User: The target is a lipocalin-like domain-containing protein from Gammaproteobacteria.
Target sequence: MNNANPFTGTWALAEWSVTHTPSGYVHYPFNGNADGHLIYTDNGWVSATLMEKDRKHVPQDRHRLVAARMLLNPPKDAPKQDLDIDAQQQKDIDDLMERFCLASMGYITYCGPFEVNNDEVQHHIKNSLVPQWVGTTLARKFDISDNRLTLSTNEGEFSDKLVWQRIA
Starting binder sequence: SKREVIKRLLERFSKELDDTRDKGEELGIDMKYVERLYDKGKEVVDEAYDYLNKNELDKVLDKIMEIHFEYGSKLKVLVMGYIEKKKQ

Predicted structure:
């Protein structure tokens, strides 16, 4: 029997905080500038994205970004690159690669099936920006009402809390 | 080059640990929790440099992620959280 699951819908991030339990100190990840969406479907899937707003732009133009990405992960049959570039071009490529890496560290995303069990929701990860999360389960305690969902977990002395507001 | 980019990232996050610890000490925070996290983070920095010297770049990247997420971010909770509490 499928009735409306209280999780089903689209939720926007209202707050992400980390508390150090012994001291009571609270910090807000991504420099207090986190944005995100959480989507639960009727057929039992969750999709989550979290992003630092105003992440550093890839500089200059998108052609250099495409070139750097192709250098890092060339097509299978690409000819061997003849490195006829000067020291300034190499520095520009290295700068771009570093910015791309840093931009990726300001983002969290995953999706997969979910299950609810008493006061805990379990996210079984099929796809993730963090490769090591694939095939794992992220379990979170929840508190849910019609328009508000709080997900929390503990990691040693630190407690993570995400507050989500329903938008559909 | 890949090695040079990875070296710059390692230096960046190692410096971030040092700067955060130094800020905590400057502010007069009880350093019990700060020093414990800092010392463990610096052990991982040493491991990362060992891998860098062996040119095991993927392992350096794994250590950089650990430095940032396990130690750097948590150190910020202790130090930046203190700063925010004082503003109340």
């Amino acid at each position: 029997m499928n009735n409306a699951n209280p999780f089903t819908g689209t939720w926007a991030l209202a707050e992400w905080s980390v508390t150090h339990t012994p001291s009571g100190y609270v910090h807000y990840p991504f420099n207090g500038n986190a944005d995100g969406h959480l989507i639960y479907t009727d057929n039992g899937w969750v999709s989550a994205t979290l992003m630092e707003k105003d992440r550093k732009h890839v500089p200059q133009d998108r052609h250099r970004l495409v070139a750097a990405r192709m250098l890092l992960n060339p097509p299978k049959d690409a000819p061997k690159q003849d490195l006829d570039i000067d020291a300034q071009q190499q520095k520009d490529i290295d700068d771009l690669m570093e910015r791309f890496c840093l931009a990726s560290m300001g983002y969290i995303t995953y999706c997969g099936p979910f299950e609810v069990n008493n006061d805990e929701v379990q996210h079984h990860i099929k796809n993730s920006l963090v490769p090591q999360w694939v095939g794992t389960t992220l379990a979170r305690k929840f508190d849910i009402s019609d328009n508000r969902l709080t997900l929390s977990t503990n990691e040693g002395e630190f407690s993570d809390k995400l507050v989500w507001q329903r938008i559909a | 080059s890949k090695r040079e980019v990875i070296k710059r990232l390692l230096e960046r996050f190692s410096k971030e640990l040092d700067d955060t610890r130094d800020k905590g000490e400057e502010l007069g925070i009880d350093m019990k929790y700060v020093e414990r996290l800092y010392d463990k983070g610096k052990e991982v920095v040493d491991e990362a440099y060992d891998y860098l010297n062996k040119n095991e770049l993927d392992k350096v990247l794994d250590k950089i992620m650990e430095i940032h997420f396990e130690y750097g971010s948590k150190l910020k909770v202790l130090v930046m959280g203190y700063i925010e509490k004082k503003k109340q």
All the complexes discussed here are computer models, and the binding effects are predictions scored from those models, not measurements. Would swapping the starting design for the V5R/F13V variant improve our predicted hit against the target?

Model: No, a large predicted setback, so the starting design remains the best design so far. Both positions are on the binder's first helix. V5 rests against the target's D94, M97 and E98, and F13 covers L102 and M105. The variant's model places neither new side chain with confidence, so its contacts can't be read. Arginine could in principle pair with the acidic D94 and E98, but it also puts a charge where a small greasy residue sat, and F13V gives up an aromatic ring. The loss can't be pinned on either mutation alone.

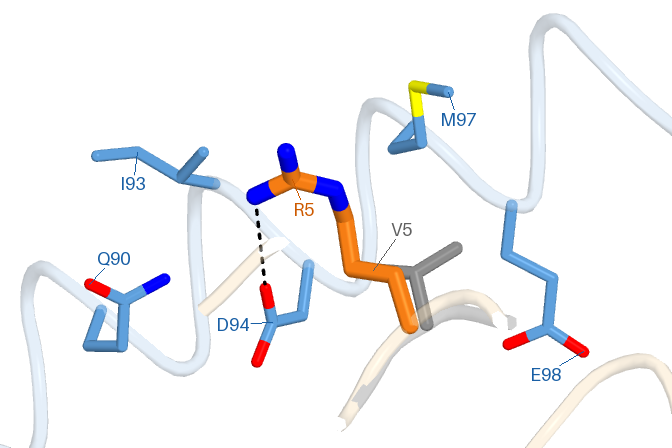
V5R on the binder, with the old side chain in gray, the new one in orange and the target's Q90, I93, D94, M97 and E98 in blue. In every panel, a dashed line is a polar contact in that particular model; a bond that most other predictions lack is treated as absent in the text.

User: Relative to the best design so far, is the Y33I/V77F/Y82L variant a tighter or a looser predicted binder of the target?

Model: Much looser, by prediction, and none of the three mutations is kept. Y33, on the binder's second helix, sits against the target's H20 and P22. On the third helix, V77 nestles among V18, H20, H27 and F158, while Y82 lies on Y25. Once again the model gives no trustworthy placement for the new side chains. One plausible reading is that phenylalanine is too bulky for the spot V77 fills, but two tyrosines vanish at the same time, so the blame stays shared.

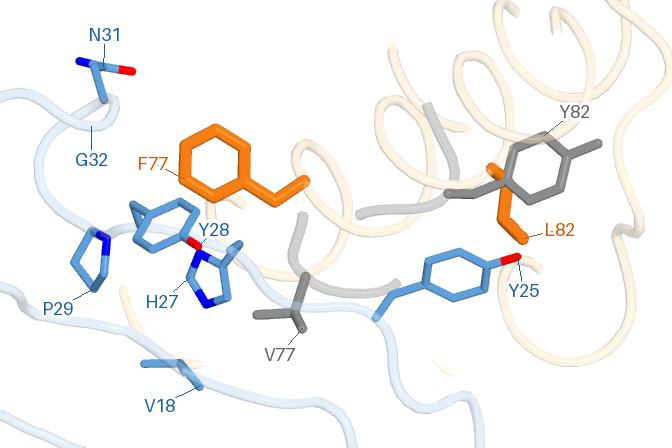
V77F and Y82L on the binder's third helix, with the target's V18, Y25, H27, Y28, P29, N31 and G32.

User: Does F13Y/L37V leave predicted binding unchanged?

Model: No, predicted binding goes up, and both mutations are carried forward into a new best design. On the first helix, Y13 keeps the contacts F13 had with the target's L102 and M105. On the second, V37 still touches F158, just as L37 did. The contact lists are the same before and after, so they don't explain the gain. They do show that tyrosine, which keeps the aromatic ring and adds a hydroxyl, is accepted at 13, and that a smaller greasy residue is accepted at 37.

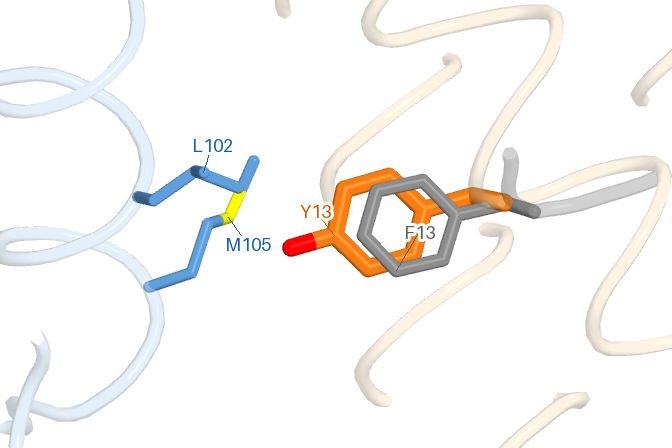
F13Y on the binder's first helix, beside the target's L102 and M105.

User: Is R12H/M80Y something I'd regret ordering, going by predicted binding?

Model: Probably; predicted binding gets worse, and the best design so far keeps R12 and M80. R12 lies on the target's L102 from the first helix, and H12 does the same. M80, near the end of the third helix, touches H27, and so does Y80. What changes is nearby: the binder's R8 now packs on E98, but K2 loses its side-chain hydrogen bond to the backbone of L72. That lost bond may contribute to the drop, though the contacts don't say which mutation is responsible.

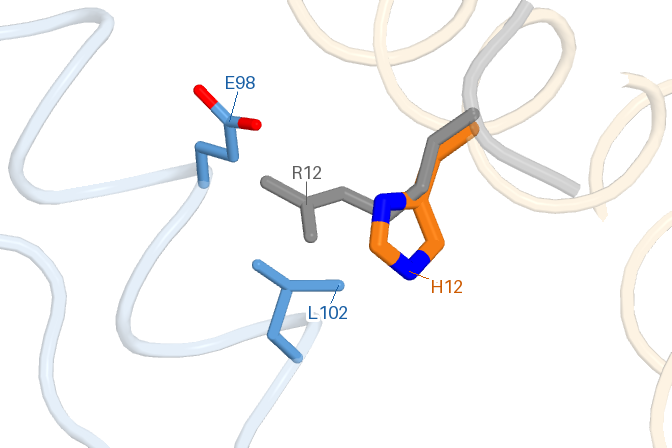
R12H on the binder's first helix, with the target's E98 and L102.

User: Should K2P/V5I/D62E go into the affinity-maturation round?

Model: No; it is predicted to undermine binding, so nothing is carried over. K2 begins the first helix with a side-chain hydrogen bond to the backbone of the target's L72. Proline has no side-chain group to make that bond, and P2 merely leans on L71 and L72. I5 stays on D94 and M97 but loses V5's contact with E98. D62, at the start of the third helix, is only marginally near Q132, and E62 is no closer. The lost hydrogen bond is a reasonable suspect, but V5I may matter too.

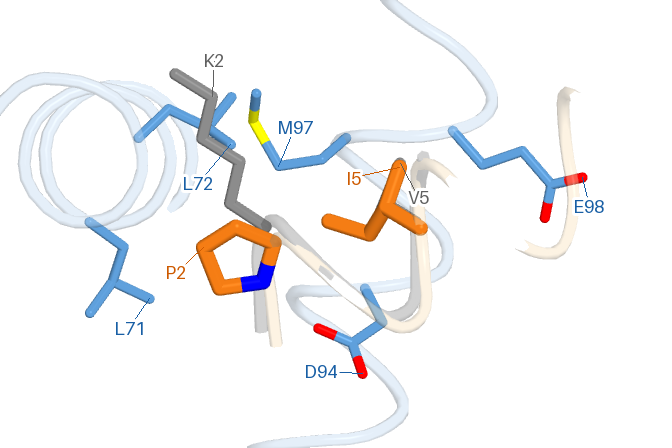
K2P and V5I at the start of the binder's first helix, with the target's L71, L72, D94, M97 and E98.

User: Is predicted binding impaired by L9F/K76L/M80S?

Model: Yes, badly impaired in the prediction, and the best design so far stands. L9, on the first helix, packs against the target's C101 and L102; F9 keeps both and adds E98. On the third helix, K76 and M80 both touch H27, and so do their replacements, L76 and S80. The direct contacts therefore look intact. The damage shows elsewhere: the binder loses K2's bond to the L72 backbone, Y13's contact with L102 and F69's contact with I108. The larger ring at position 9 may be disturbing its neighbors, but the variant doesn't isolate it.

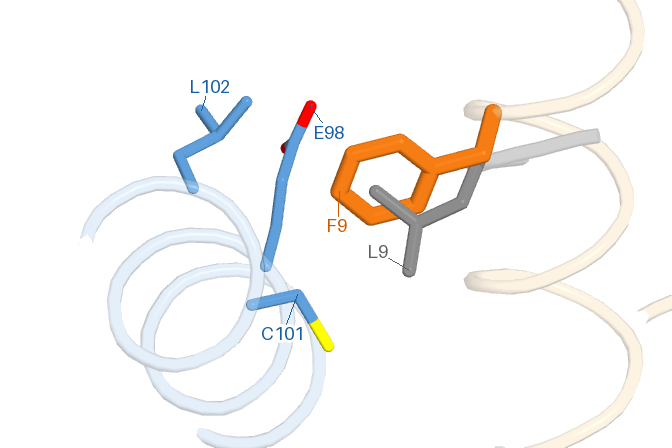
L9F on the binder's first helix, with the target's E98, C101 and L102.

User: Would swapping the best design so far for the M80P/K85Q variant improve our predicted hit?

Model: No, a predicted setback, and M80 and K85 stay. Both sit toward the end of the third helix. M80 touches the target's H27, whereas P80 turns up against Y25 instead. K85 packs on Y25, but Q85 has no lasting contact with the target. Y82 also comes away from Y25 and F69 from I108, although R8 gains a contact with E98. Proline fits poorly inside a helix, which may be why this end of the binder loses its grip, but the effect of K85Q isn't separated out.

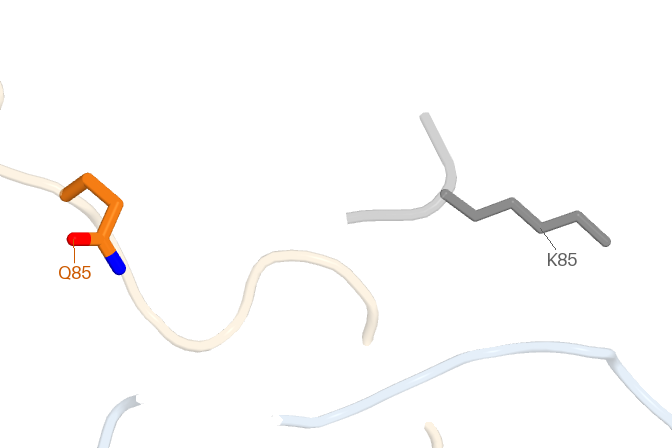
K85Q, with the old binder laid onto the new pose; no target residue is close enough to be drawn.

User: Relative to the best design so far, is S1Y/E70N/L78I a tighter or a looser predicted binder?

Model: Much looser, according to the prediction, so all three mutations are dropped. S1 makes a hydrogen bond from its own backbone to the target's D94. Y1 gives that up and packs on Q90, I93 and M97. On the third helix, E70 sits near E155, a like charge, and N70 removes the clash without gaining a steady contact. I78 holds on to H20 and F158, as L78 did. Elsewhere K2 swaps its bond to the L72 backbone for packing on M97, Y13 leaves L102, and Y33 leaves E157. The new tyrosine's bulk may be crowding the start of the helix, though that is only an inference.

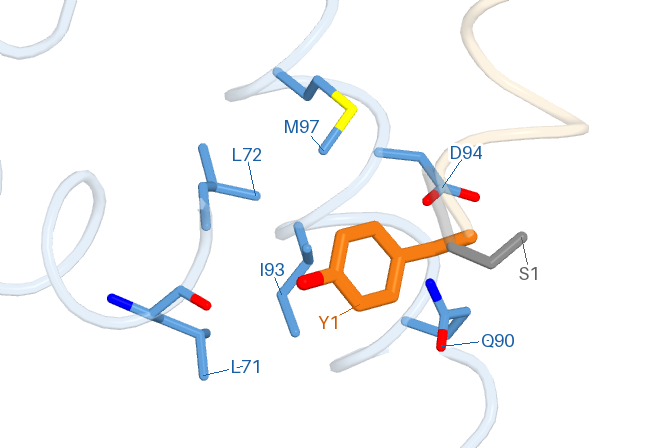
S1Y at the start of the binder, with the target's L71, L72, Q90, I93, D94 and M97.

User: Does S1K/H68A/K74W leave predicted binding unchanged?

Model: No, predicted binding goes down, and the best design so far is unaltered. K1 loses the backbone hydrogen bond to the target's D94 and lies on Q90 instead. On the third helix, A68 hardly reaches M105, which H68 covers. K74 pairs its positive charge with E155 and also touches F158; W74 still lies on both but can't form the salt bridge. K2's bond to the L72 backbone and the contacts of Y13 with L102 and F69 with I108 go as well. Losing a charge pair could well cost binding here, but three mutations share the result.

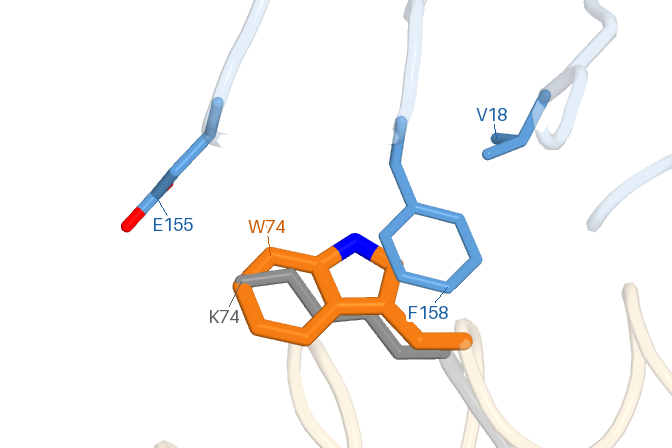
K74W on the binder's third helix, with the target's V18, E155 and F158.

User: Is I29A/D62W/M80Y something I'd regret ordering, judging by predicted binding?

Model: No, it improves predicted binding, and all three mutations join the best design so far. A29, in a loop, has no steady contact with the target, and neither did I29. D62 had only a marginal approach to the target's Q132, while W62 packs on that residue and makes a hydrogen bond to it through its own backbone. Y80 sits less firmly on H27 than M80 did, and the neighboring V77 picks up Y25. The large aromatic surface at 62 is the likeliest source of the gain, although no variant tests it alone. M80Y also appeared in the weaker R12H/M80Y variant, so its own effect is unsettled.

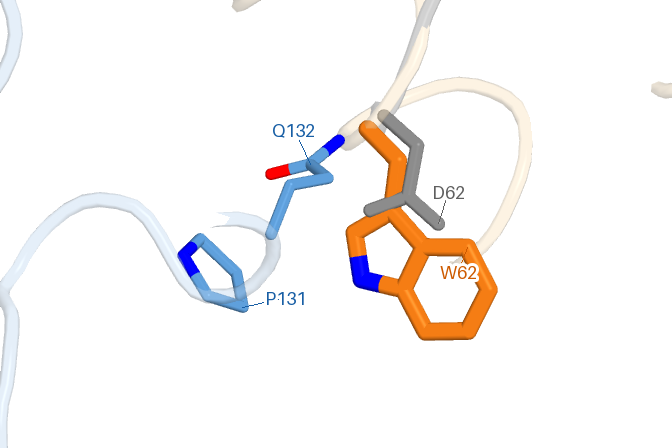
D62W on the binder's third helix, with the target's P131 and Q132.

User: Should K23L/L27A/E35D go into the affinity-maturation round?

Model: Optional; predicted binding seems unaffected, and the mutations are not carried forward. K23 and L27 are on the first helix and E35 is on the second. None of them has a steady contact with the target, and neither do L23, A27 or D35. With no interface contact to lose, a flat result makes sense.

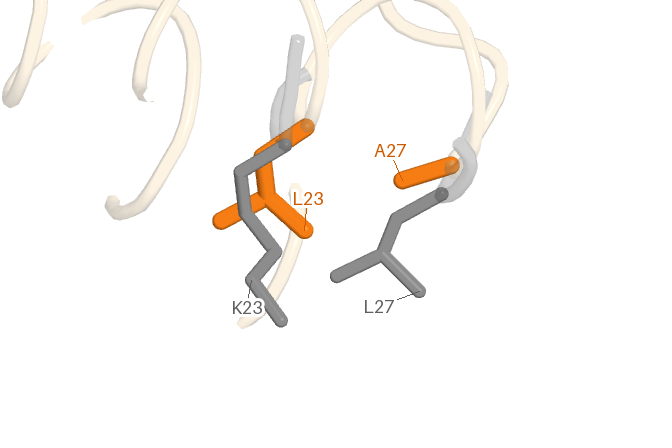
K23L and L27A on the binder's first helix; no target residue is close enough to be drawn.

User: Is predicted binding impaired by V5R/Y13L/K76E?

Model: Yes, severely impaired in the prediction, so V5, Y13 and K76 remain. This time the arginine at 5 can be seen: it forms a salt bridge with the target's D94 and packs on L72, I93 and M97. Even so, K2 loses both its bond to the L72 backbone and its packing there. L13 keeps M105 but not L102, M65 leaves M105, and E76 barely approaches H27, where K76 packed. The new salt bridge evidently doesn't make up for everything else, perhaps because the longer arginine pushes K2 aside.

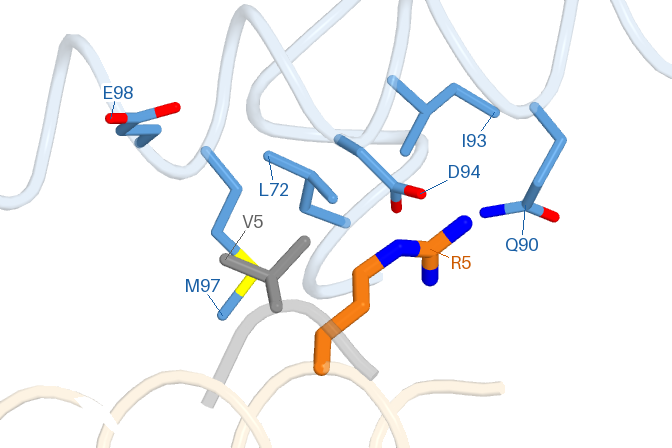
V5R on the binder's first helix, with the target's L72, Q90, I93, D94, M97 and E98.

User: Would swapping the best design so far for the V5Q/F69V variant improve our predicted hit?

Model: No, a large predicted setback, and neither mutation is kept. Q5 holds only the target's M97, where V5 also covered D94 and E98. On the third helix, F69 fills a patch made by M105, I108 and V130, and V69 reaches none of them steadily. The whole binder shifts in the model: R8 forms a salt bridge with D94 and L9 finds M97, but S1 and K2 lose their hydrogen bonds to D94 and the L72 backbone. Valine is probably too small to fill the space of the lost ring, though V5Q may contribute as well.

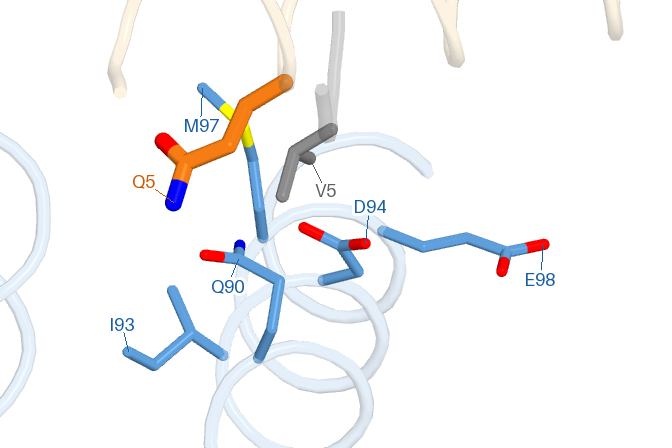
V5Q on the binder's first helix, with the target's Q90, I93, D94, M97 and E98.

User: Relative to the best design so far, is R36I/I64T/V77G a tighter or a looser predicted binder?

Model: Looser, by prediction, and the best design so far doesn't change. R36, on the second helix, forms a salt bridge with the target's E157, which uncharged I36 can't do. On the third helix, I64 packs on M105 but T64 scarcely reaches it. V77 touches V18, T19, H20, Y25, H27 and F158, whereas G77 has only faint contact with Y25 and H27. S73 gains hydrogen bonds to H27, while K76 loses its contact there. Glycine has no side chain to fill V77's place, which probably hurts, but the other two losses come with it.

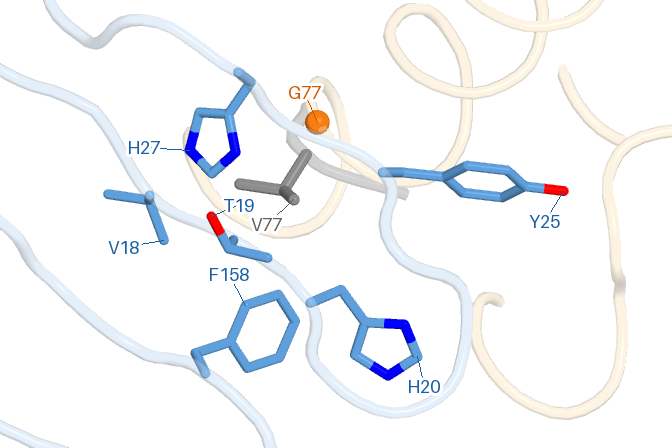
V77G on the binder's third helix, with the target's V18, T19, H20, Y25, H27 and F158.

User: Does R12P/Y33F leave predicted binding unchanged?

Model: No, predicted binding goes down, so R12 and Y33 stay. On the first helix, R12 packs on the target's L102, and P12 has no steady contact. On the second, F33 keeps Y33's contacts with H20 and P22 and adds E157. Since position 33 loses no listed contact, the proline is the likelier culprit: it suits the middle of a helix badly. Loss of the tyrosine's hydroxyl can't be excluded, though.

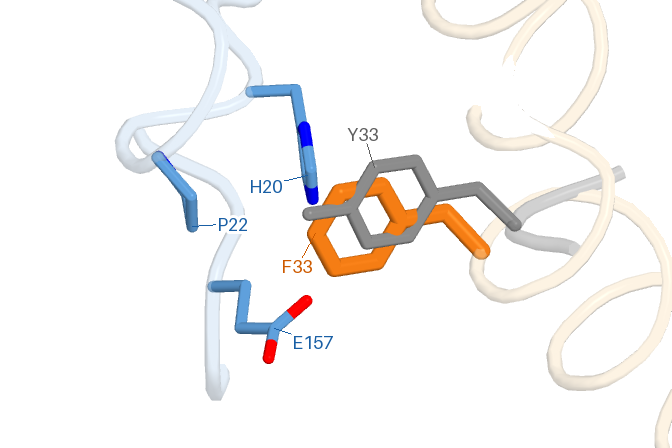
Y33F on the binder's second helix, with the target's H20, P22 and E157.

User: Is E25K/L27A something I'd regret ordering, going by predicted binding?

Model: Not really; predicted binding is about the same, and the best design so far is left as it is. Both residues lie toward the end of the first helix, away from the target, and neither K25 nor A27 makes a steady contact. Even reversing the charge at 25 makes no real difference in the prediction, which fits a position outside the interface.

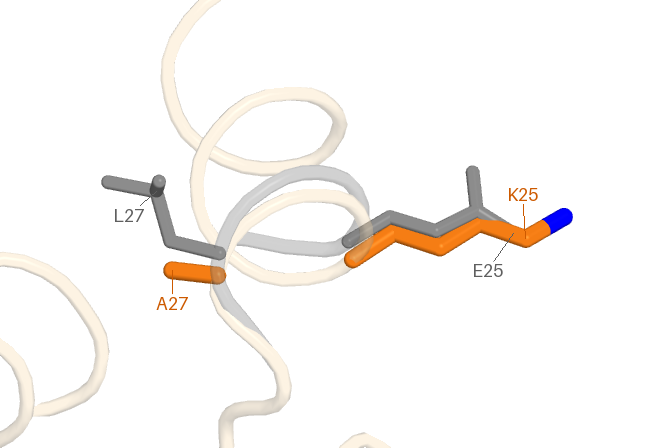
E25K and L27A on the binder's first helix; no target residue is close enough to be drawn.

User: Should K23L/R36K/G72L go into the affinity-maturation round?

Model: Yes; it is predicted to boost binding, and all three mutations are carried into a new best design. The contacts don't explain why. L23 on the first helix and L72 on the third have no steady contact with the target, like the K23 and G72 they replace. K36 keeps the positive charge but only just approaches the target's E157, where R36 made a salt bridge. Y13 even loses its contact with M105. K23L also sat in the neutral K23L/L27A/E35D variant, so it is not an obvious source of the gain.

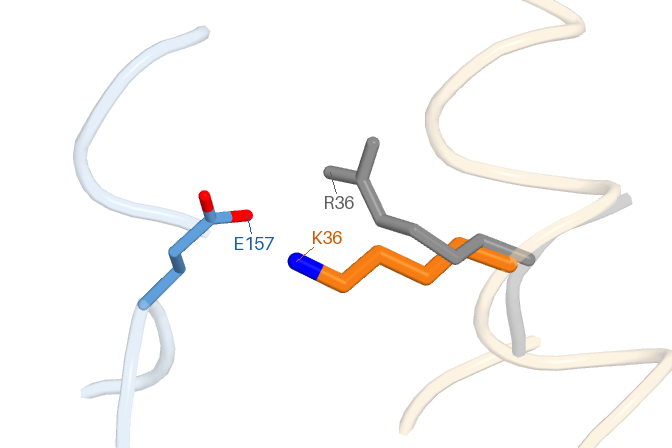
R36K on the binder's second helix, with the target's E157.

User: Is predicted binding impaired by E4Y/R12E/E70R?

Model: No, it's preserved at about the same predicted level, and the mutations are not carried forward. On the first helix, Y4 packs on the target's D94, which E4 barely approached. E12 gives up R12's contact with L102 and sits near E98, a like charge. On the third helix, R70 turns E70's like-charge approach to E155 into a salt bridge. K74 also packs on E155, and F69 reaches the target's F30. Gains and losses may simply cancel, with the repulsion at 12 offsetting the new contacts.

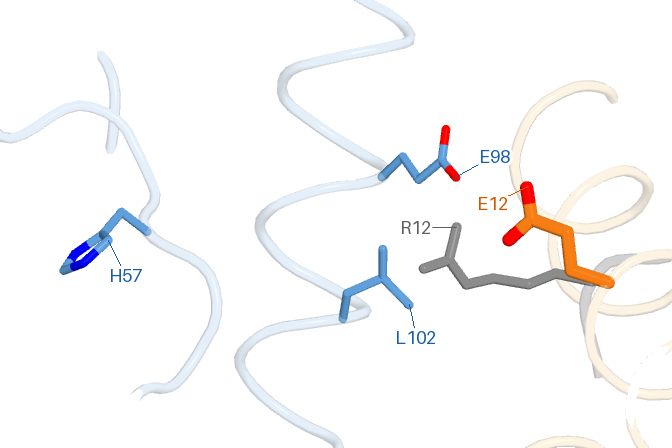
R12E on the binder's first helix, with the target's H57, E98 and L102.

User: Which design is the best overall, then?

Model: The one carrying F13Y, L37V, I29A, D62W, M80Y, K23L, R36K and G72L. It is predicted to bind far better than the starting design, and its modelled interface is confident.
Best design sequence: SKREVIKRLLERYSKELDDTRDLGEELGADMKYVEKVYDKGKEVVDEAYDYLNKNELDKVLWKIMEIHFEYLSKLKVLVYGYIEKKKQ

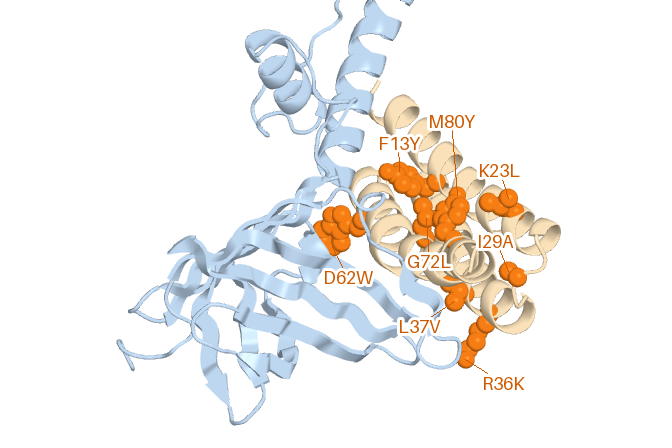
The whole final complex, with the target in pale blue, the binder in pale orange and the side chains that differ from the start as orange spheres.

User: What does this target want from a binder?

Model: The predictions favor a first helix that starts with small, well-placed contacts. S1 bonds through its backbone to the target's D94, K2 bonds through its side chain to the L72 backbone, and V5 fits against D94, M97 and E98. Every variant that changes one of these three is predicted to be worse, always alongside other mutations. At V5, isoleucine, glutamine and arginine all come with losses, even when arginine finds a salt bridge. Farther along, L9 suits C101 and L102, and an aromatic residue is favored at 13. Position 12 is less clear: histidine and proline accompany losses, while glutamate comes with no net change.

On the third helix, the predictions favor a compact greasy V77, neither enlarged nor stripped to glycine, in the pocket around V18, H20, H27 and F158. They also favor a large aromatic F69 against M105, I108 and V130, a positive K74 facing E155, and a broad W62 beside P131 and Q132. H68 on M105 and K85 on Y25 look worth keeping. Position 80 stays uncertain, since tyrosine appears in both a weaker and a stronger variant. Removing the like charge at E70 is not enough by itself to predict a gain.

The second helix contributes Y33 near H20 and V37 on F158. Positions 23, 25, 27 and 35 face away from the target and tolerate change. What to avoid is proline within the helices, bulk at S1, and trading several settled contacts for one new charge pair. Most of these lessons come from combined mutations, so single-mutation variants would be the way to firm them up.